The target is an HD-GYP domain-containing protein from Terrabacteria group bacterium ANGP1, and the sequence used here may be a single domain of it. The site is a mostly helical surface where nonpolar side chains lie among charged ones.

Target sequence: MKAVRHHHERYDGMGYPDGLRGEQIPLGARILAVADTFDAMTSERPYRAAMSDEAACAEIERCKGTQFDPEVADAFLRTRKSVSVVA

Starting nanobody: QVQLVESGGGLVQAEGSLRLSCLVSGDVDVYLYLGWYRQAPGKQREFVARILFFGGTEYADSVRGRFTISKDNSKKTLYLQMGSLQPEDTAVYYCRLKSDRSYWGQGTQVTVSS

A model of the two together, with the target as the first chain:
């Protein structure tokens, strides 16, 4: 419930619906924000091509501390690096 | 409310193997990290291995290639398969779940004899 309501909040407090900032945002919402954004960027859409995984990760890196919780974003990015190294 | 209970520790000879278990109870579908730490006598608690919510695993350099972390969601259990054990691996091993806060188990003693 709380994760769905707040997954459009931004870590910097400029999101919605409540304008929550930082750790006021439930952890589940902070996690969902990163996952949903990555999925949106890397998914084919009727009106735009999907970004590469590399480009999407660069965007998530750029948005650490503003759109995304830095710790959650770093954990996500390390997962992508770990998969790449294994391959 | 989250509760972590470790088991599987004991005495093992060098080069031996041991599997640790951590039973996770409570409604825990959301966490950032779930993993293992250890503390040897006279040393600070150190990271061993963890599973990230997004998938993937991370290992301390000192255990990479010898330890394997895994989980079984149906049993709500986190595992640490420890192989090629050395006396330096002797420590109390702790399970940790990082969600909105950190939850720790009570620890299980692993002793590796020469």
């Amino acid at each position: 419930m709380k994760a769905v309501r707040h997954h459009h909040e931004r870590y910097d407090g400029m999101g919605y619906p409540d304008g929550l900032r930082g750790e006021q945002i439930p952890l589940g919402a902070r996690i969902l924000a990163v996952a949903d954004t990555f999925d949106a960027m890397t998914s084919e859409r009727p009106y735009r091509a999907a970004m590469s995984d590399e480009a999407a990760c660069a965007e998530i890196e750029r948005c650490k501390g503003t759109q995304f919780d830095p710790e959650v974003a770093d954990a996500f990015l390390r997962t992508r690096k770990s998969v790449s190294v294994v391959a | 409310q989250v509760q972590l209970v470790e088991s599987g520790g004991g005495l093992v000879q060098a080069e031996g193997s041991l599997r640790l278990s951590c039973l996770v109870s409570g409604d825990v579908d959301v966490y950032l990290y779930l993993g293992w730490y250890r503390q040897a006598p006279g040393k600070q608690r150190e990271f061993v291995a963890r599973i990230l919510f997004f998938g993937g695993t991370e290992y301390a350099d000192s255990v990479r290639g010898r330890f394997t972390i895994s989980k079984d969601n149906s049993k709500k259990t986190l595992y640490l398969q420890m192989g090629s054990l050395q006396p330096e691996d002797t420590a109390v091993y702790y399970c940790r779940l990082k969600s909105d806060r950190s939850y720790w188990g009570q620890g299980t003693q692993v002793t590796v004899s020469s």

All structures and outcomes here are computed, and none comes from a binding experiment. Residues are numbered sequentially along each chain, with no antibody numbering scheme.

The target's I31, V72, A75 and F76 form a hydrophobic patch, with E71, R78 and T79 nearby and L27 and R30 to one side. The nanobody approaches with its binding loops, CDR1, CDR2 and CDR3. Every mutation is in the nanobody, and each variant is built on and compared with the current lead, the best design so far, which is initially the starting nanobody.

Variant 1 combines L32F, Y33L and D100E. In CDR1, L32 packs against target E71, V72 and A75, while Y33 touches A75 and hydrogen-bonds to R78. In CDR3, D100 grazes target L27 and R30. What happens to the interface?

Prediction: The modelled interface deteriorates sharply, and no reliable pose emerges. Leucine cannot make the tyrosine's hydrogen bond and phenylalanine may crowd the helix, but no single mutation can be blamed.

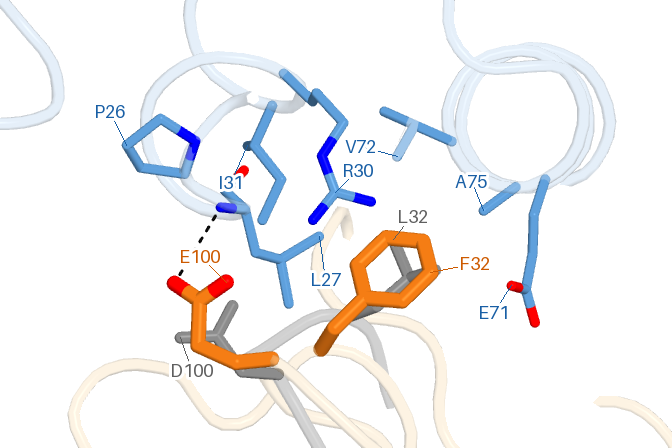
L32F and D100E near target L27, R30, E71 and V72, with old side chains in gray, new ones in orange and target residues in blue. The close-ups each come from a single predicted structure, whose polar contacts are dashed; some don't hold up in repeat predictions, and the text doesn't count them.

Variant 2 makes R50Y, L52F and F54D in CDR2. R50 sits near the like-charged target R78, L52 rests on A75, and F54 contacts I31, V72, A75, F76 and T79. How does it fare?

Prediction: Computed binding goes far down, with no dependable placement. Putting a carboxylate on the hydrophobic patch is a plausible cause.

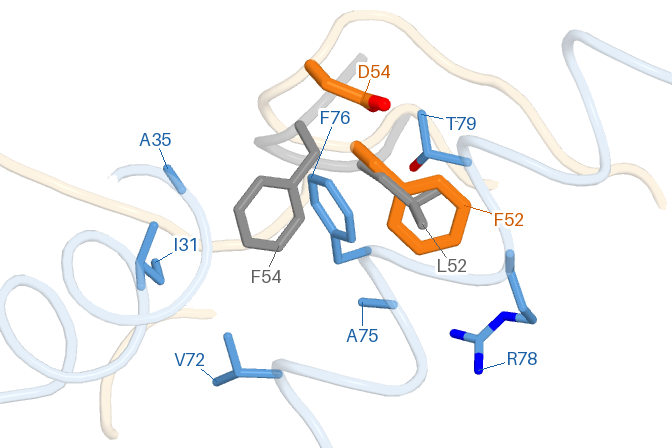
F54D and L52F, overlaid on the earlier pose, with target I31, A75 and F76.

Variant 3 carries F53L, G56D and E58D, all in CDR2. F53 packs against target I31, G56 has no stable contact, and E58 forms a salt bridge with target R78. What follows?

Prediction: Predicted affinity is much lower, and the pose is uncertain. The smaller leucine and shorter aspartate may fall short of their partners.

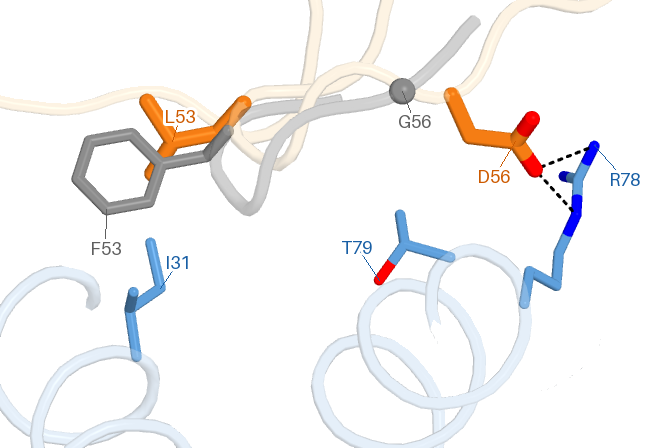
F53L and G56D with target I31, R78 and T79.

Variant 4 brings together L52F, F54H and G56Y. L52 touches target A75, F54 covers the hydrophobic patch, and G56 has no regular partner. Which way does binding move?

Prediction: Computed binding goes down steeply, without a credible pose. Histidine keeps a ring but is more polar, and the added aromatics may crowd the loop.

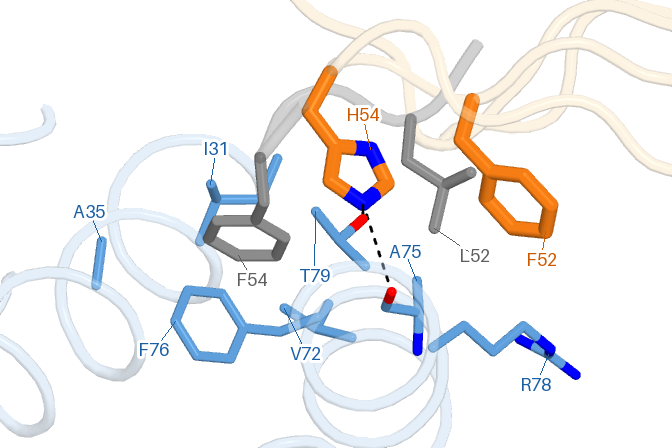
F54H and L52F with target I31, V72, A75 and F76.

Variant 5 pairs L32P with R50Q. L32 lies against target E71, V72 and A75, and R50 is close to target R78. What is the result?

Prediction: The modelled interface deteriorates badly, leaving no trustworthy pose. Glutamine removes a possible repulsion, but proline may distort CDR1 and sacrifice the leucine's packing.

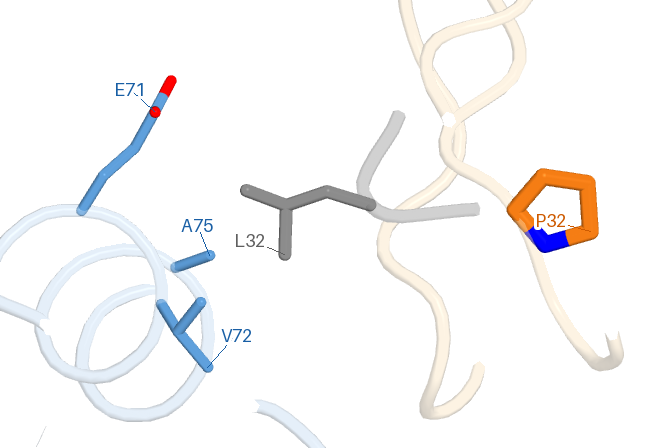
L32P, overlaid on the earlier pose, with target E71, V72 and A75.

Variant 6 introduces E58Q and S99L. E58 packs and pairs its charge with target R78, while S99 in CDR3 brushes target L27. How does affinity respond?

Prediction: Predicted affinity is far lower, and the nanobody finds no settled position. Neutral glutamine cannot form the salt bridge, which may matter, though S99L could also contribute.

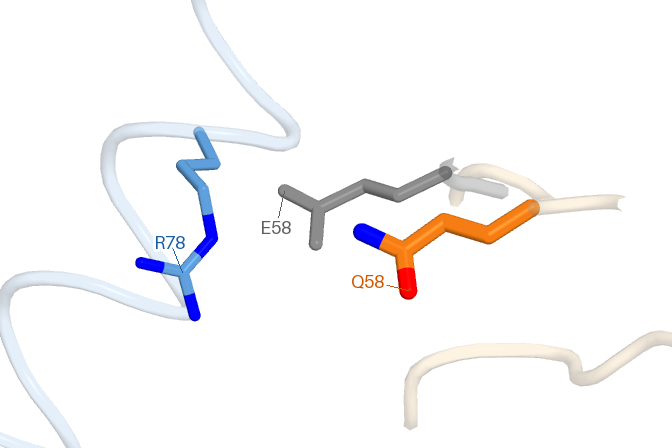
E58Q beside target R78.

Variant 7 has Y33Q, R50F and G55A. Y33 contacts target A75 and R78, R50 is near that same arginine, and the G55 backbone hydrogen-bonds to target T79. What do these mutations do?

Prediction: Computed binding goes down heavily, with no convincing pose. Losing the tyrosine ring may cost packing, but its effect cannot be separated from the others.

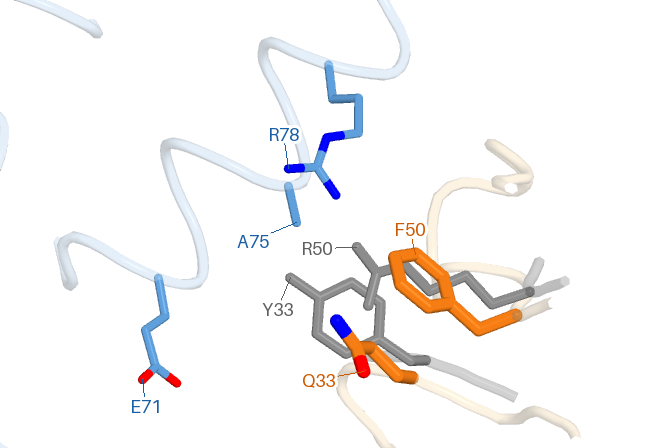
Y33Q and R50F with target E71, A75 and R78.

Variant 8 alters CDR3 with S99D and D100Y. Both original residues lightly touch target L27, and D100 also skims R30. What becomes of the interface?

Prediction: The modelled interface deteriorates greatly, and the placement is unreliable. Such faint original contacts do little to explain the loss, though moving the acid away from target R30 might count.

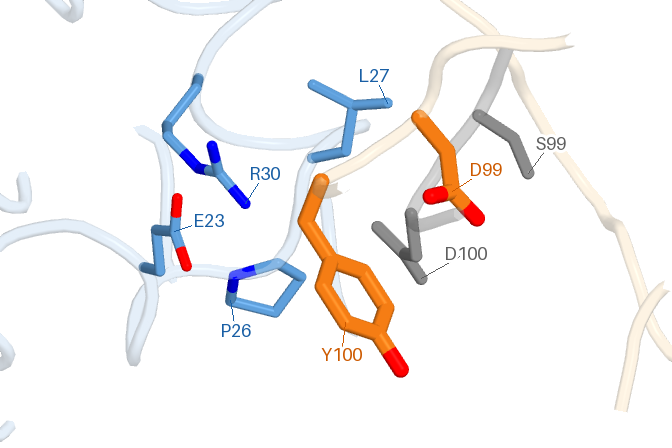
D100Y and S99D with target L27 and R30.

Variant 9 combines V30G, L52D and K98L. V30 in CDR1 grazes target G28 and I31, L52 packs against A75, and K98 in CDR3 just reaches E71. How does it compare?

Prediction: Predicted affinity is much lower, with no clear pose. A charge against target A75 may be costly, and glycine may loosen CDR1.

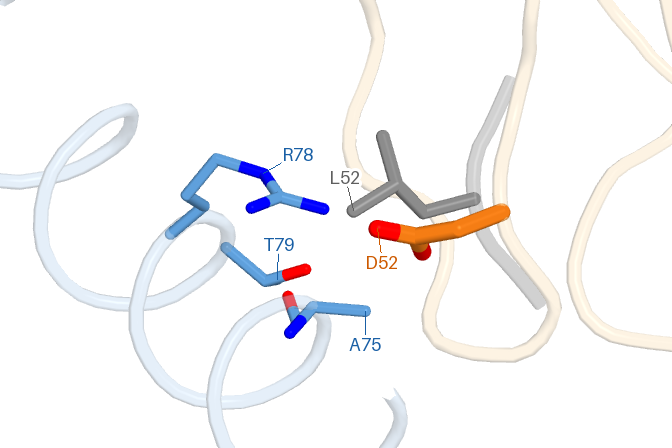
L52D with target A75, R78 and T79.

Variant 10 joins F54P to D100A. F54 sits on the target's hydrophobic patch, and D100 is at the fringe of target L27 and R30. What is the effect?

Prediction: Computed binding goes far down, and no pose is dependable. Proline probably cannot cover the surface that the phenyl ring does.

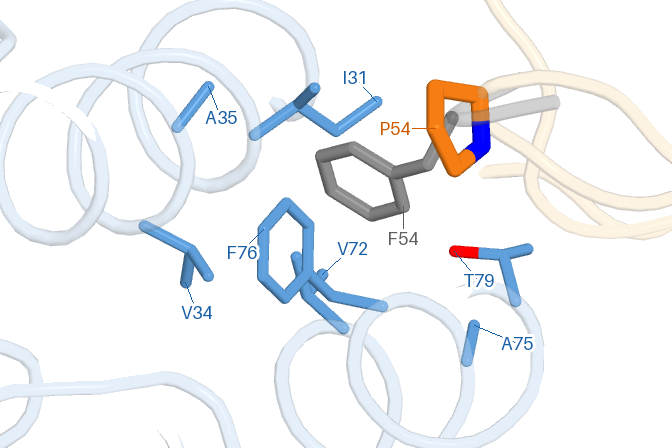
F54P with target I31, V72, A75 and F76.

Variant 11 makes R50I, L52N and G55K. R50 lies near target R78, L52 rests on A75, and the G55 backbone bonds to T79. What follows?

Prediction: The modelled interface improves, and this variant becomes the current lead. N52 still packs against target A75 and now hydrogen-bonds to its backbone and to T79. I50 has no stable contact, and K55 only grazes T79. Binder L32 and Y33 lose their packing on target A75, and Y33 loses its bond to R78. The asparagine's new bonds plausibly outweigh these losses, although the mutation is not tested alone.

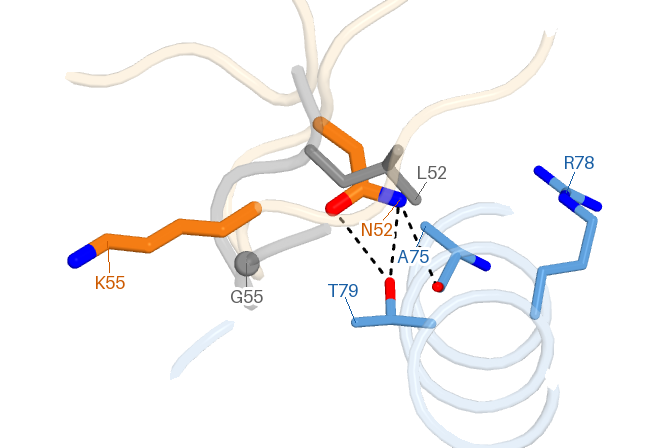
L52N and G55K with target A75, R78 and T79.

Variant 12 applies I50R and D100E. In the current lead, I50 has no regular partner and D100 forms a salt bridge with target R30. Which way does affinity move?

Prediction: Predicted affinity is higher, so this becomes the current lead, retaining N52 and K55. E100 keeps the salt bridge, packs against target L27 and hydrogen-bonds to its backbone. R50 is again near target R78. Binder Y33 gains packing on target E71 and A75, while binder K98 loses a salt bridge to E71. Glutamate's extra reach may explain the gain, but I50R could share the credit, and D100E was also in variant 1, so its value may depend on context.

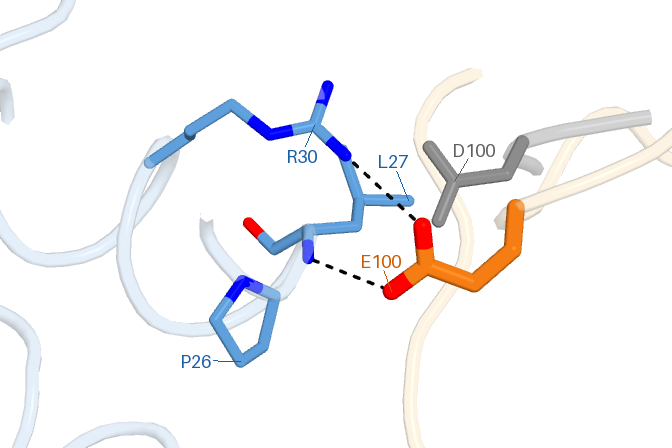
D100E with target P26, L27 and R30.

Variant 13 carries Y33E and E100I. Y33 packs against target E71 and A75, and E100 engages target L27 and R30. How does it fare?

Prediction: Computed binding goes down sharply, without a reliable pose. Isoleucine cannot make the glutamate's polar bonds, and E33 may be repelled by target E71.

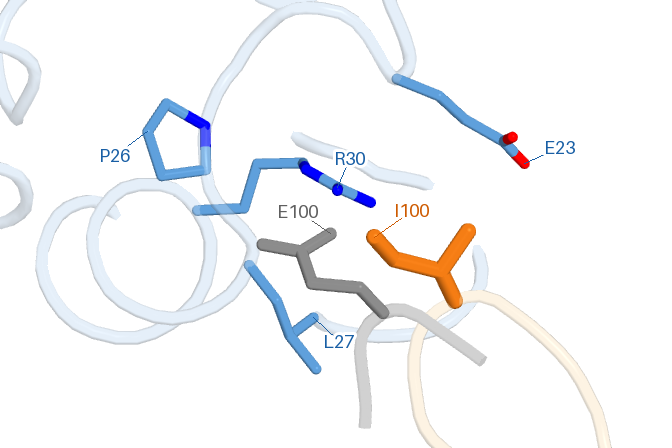
E100I with target L27 and R30.

Variant 14 changes CDR1 with Y31M and L32I. Y31 brushes target L27 and I31, while L32 packs against E71 and V72. What happens to the interface?

Prediction: The modelled interface deteriorates greatly. M31 keeps the same light contacts, and I32 adds target L27 to its packing. Binder K98 regains its salt bridge with target E71, but binder E100 loses its packing on L27 and approaches the like-charged target E23. That shift may hurt, though the contacts do not fully explain so large a drop.

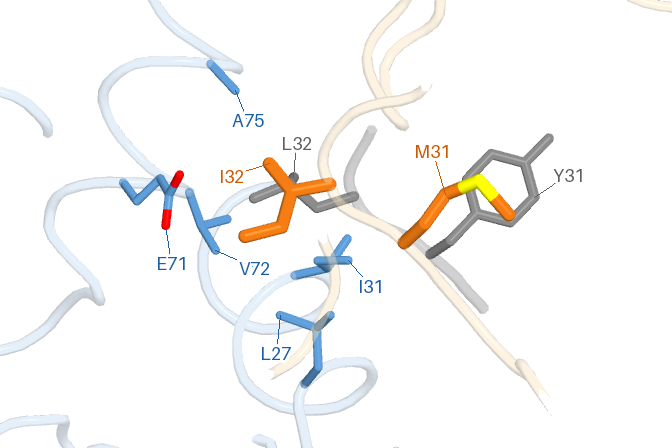
L32I and Y31M with target L27, I31, E71 and V72.

Variant 15 introduces L32K, F54Y and G56S. L32 touches target E71 and V72, F54 covers the hydrophobic patch, and the G56 backbone hydrogen-bonds to target T79 in the current lead. What is the result?

Prediction: Predicted affinity is far lower, and the pose is uncertain. A hydroxyl and a charge may sit poorly on nonpolar surface, and serine could restrict the loop's backbone.

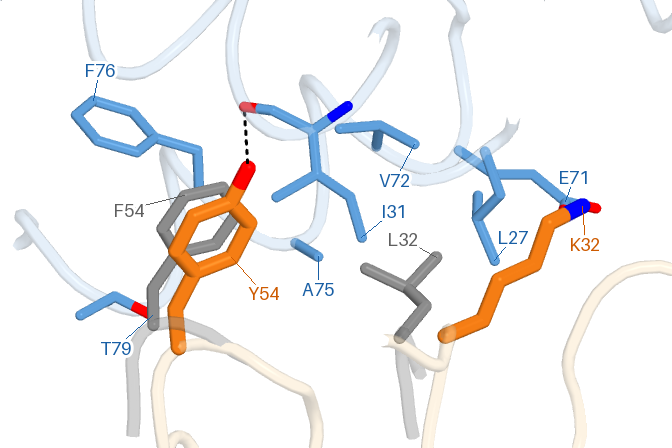
F54Y and L32K with target I31, E71, V72 and F76.

Variant 16 pairs N52D with E100N. N52 hydrogen-bonds to target A75 and T79, and E100 binds target L27 and R30. How does binding respond?

Prediction: Computed binding goes down steeply. D52 still packs against target A75 but loses both hydrogen bonds, probably because it lacks the amide's donor group. N100 retains only a hydrogen bond to target R30. Binder Y33 loses contact with target E71, which regains its salt bridge with binder K98. Both mutations likely contribute to the drop.

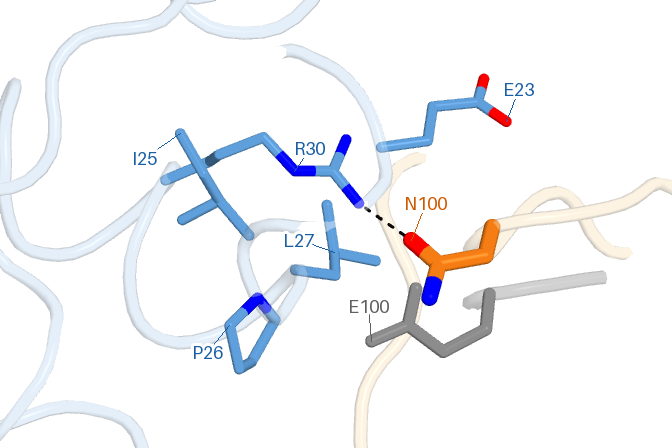
E100N with target L27 and R30.

Variant 17 combines Y31V, Y33I and G56Y. Y31 skims target L27 and I31, Y33 rests on E71 and A75, and the G56 backbone bonds to T79. What is the effect?

Prediction: The modelled interface deteriorates severely, with no credible placement. Two branched residues may reshape CDR1, while tyrosine may not fit where glycine approaches the target.

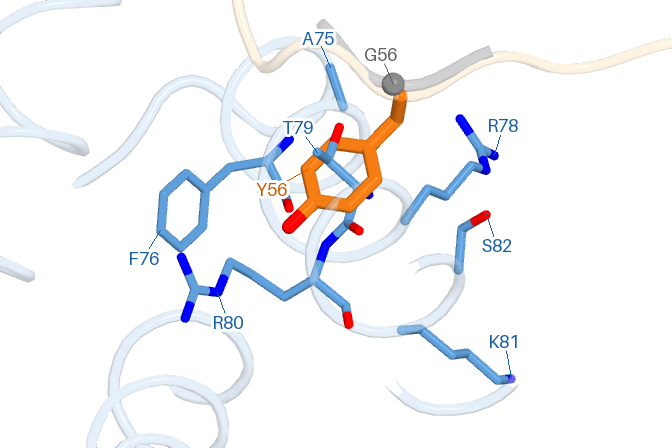
G56Y, overlaid on the earlier pose, with target R78, T79 and R80.

Variant 18 has V30I, N52D and K98L. V30 grazes target L27, G28 and I31, N52 bonds to A75 and T79, and K98 lightly touches L27. How does it compare?

Prediction: Predicted affinity is much lower, and no dependable pose appears. The loss of the asparagine's hydrogen bonds is a reasonable suspect, as in variant 16, though it is not isolated.

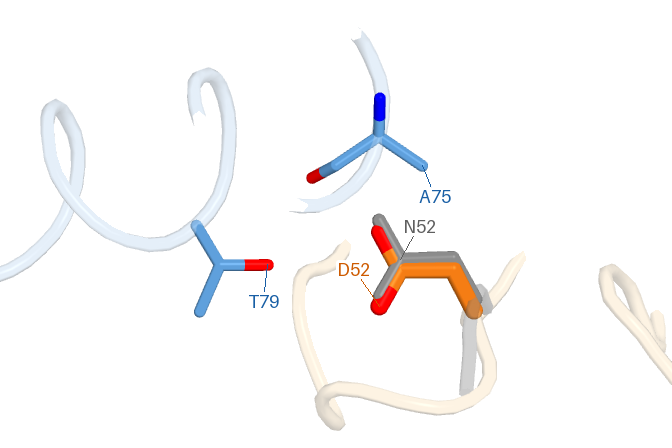
N52D with target A75 and T79.

The best design overall is variant 12, which differs from the start by L52N, G55K and D100E. Its predicted affinity is far higher than the starting nanobody's, and its interface is modelled with moderate confidence.

Final nanobody: QVQLVESGGGLVQAEGSLRLSCLVSGDVDVYLYLGWYRQAPGKQREFVARINFFKGTEYADSVRGRFTISKDNSKKTLYLQMGSLQPEDTAVYYCRLKSERSYWGQGTQVTVSS

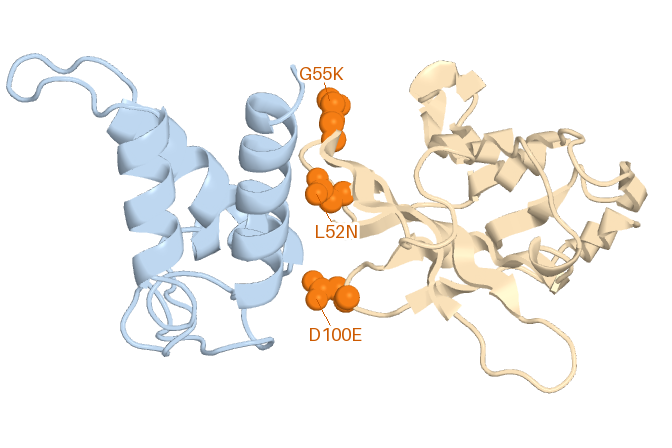
The final complex, with the target in pale blue, the binder in pale orange and side chains that differ from the start as orange spheres.

The predictions favor a binder with a nonpolar center and polar contacts around it. Binder F54 covers the target's hydrophobic patch, supported by F53 on target I31, L32 on E71 and V72, and Y33 on E71 and A75. Around them, the preferred residues are an amide at binder position 52 for target A75 and T79, glycine at 56 for a backbone bond to T79, and glutamates at 58 and 100 for target R78 and R30, with E100 also reaching L27. Binder R50 is tolerated near target R78, and K55 has no clear role.

The predictions disfavor polar residues or proline at binder position 54, aspartate or phenylalanine at 52, replacement of L32, Y33 or G56, and loss of the negative charge at 58 or 100. Because every variant carries several mutations, these preferences remain inferences about individual positions.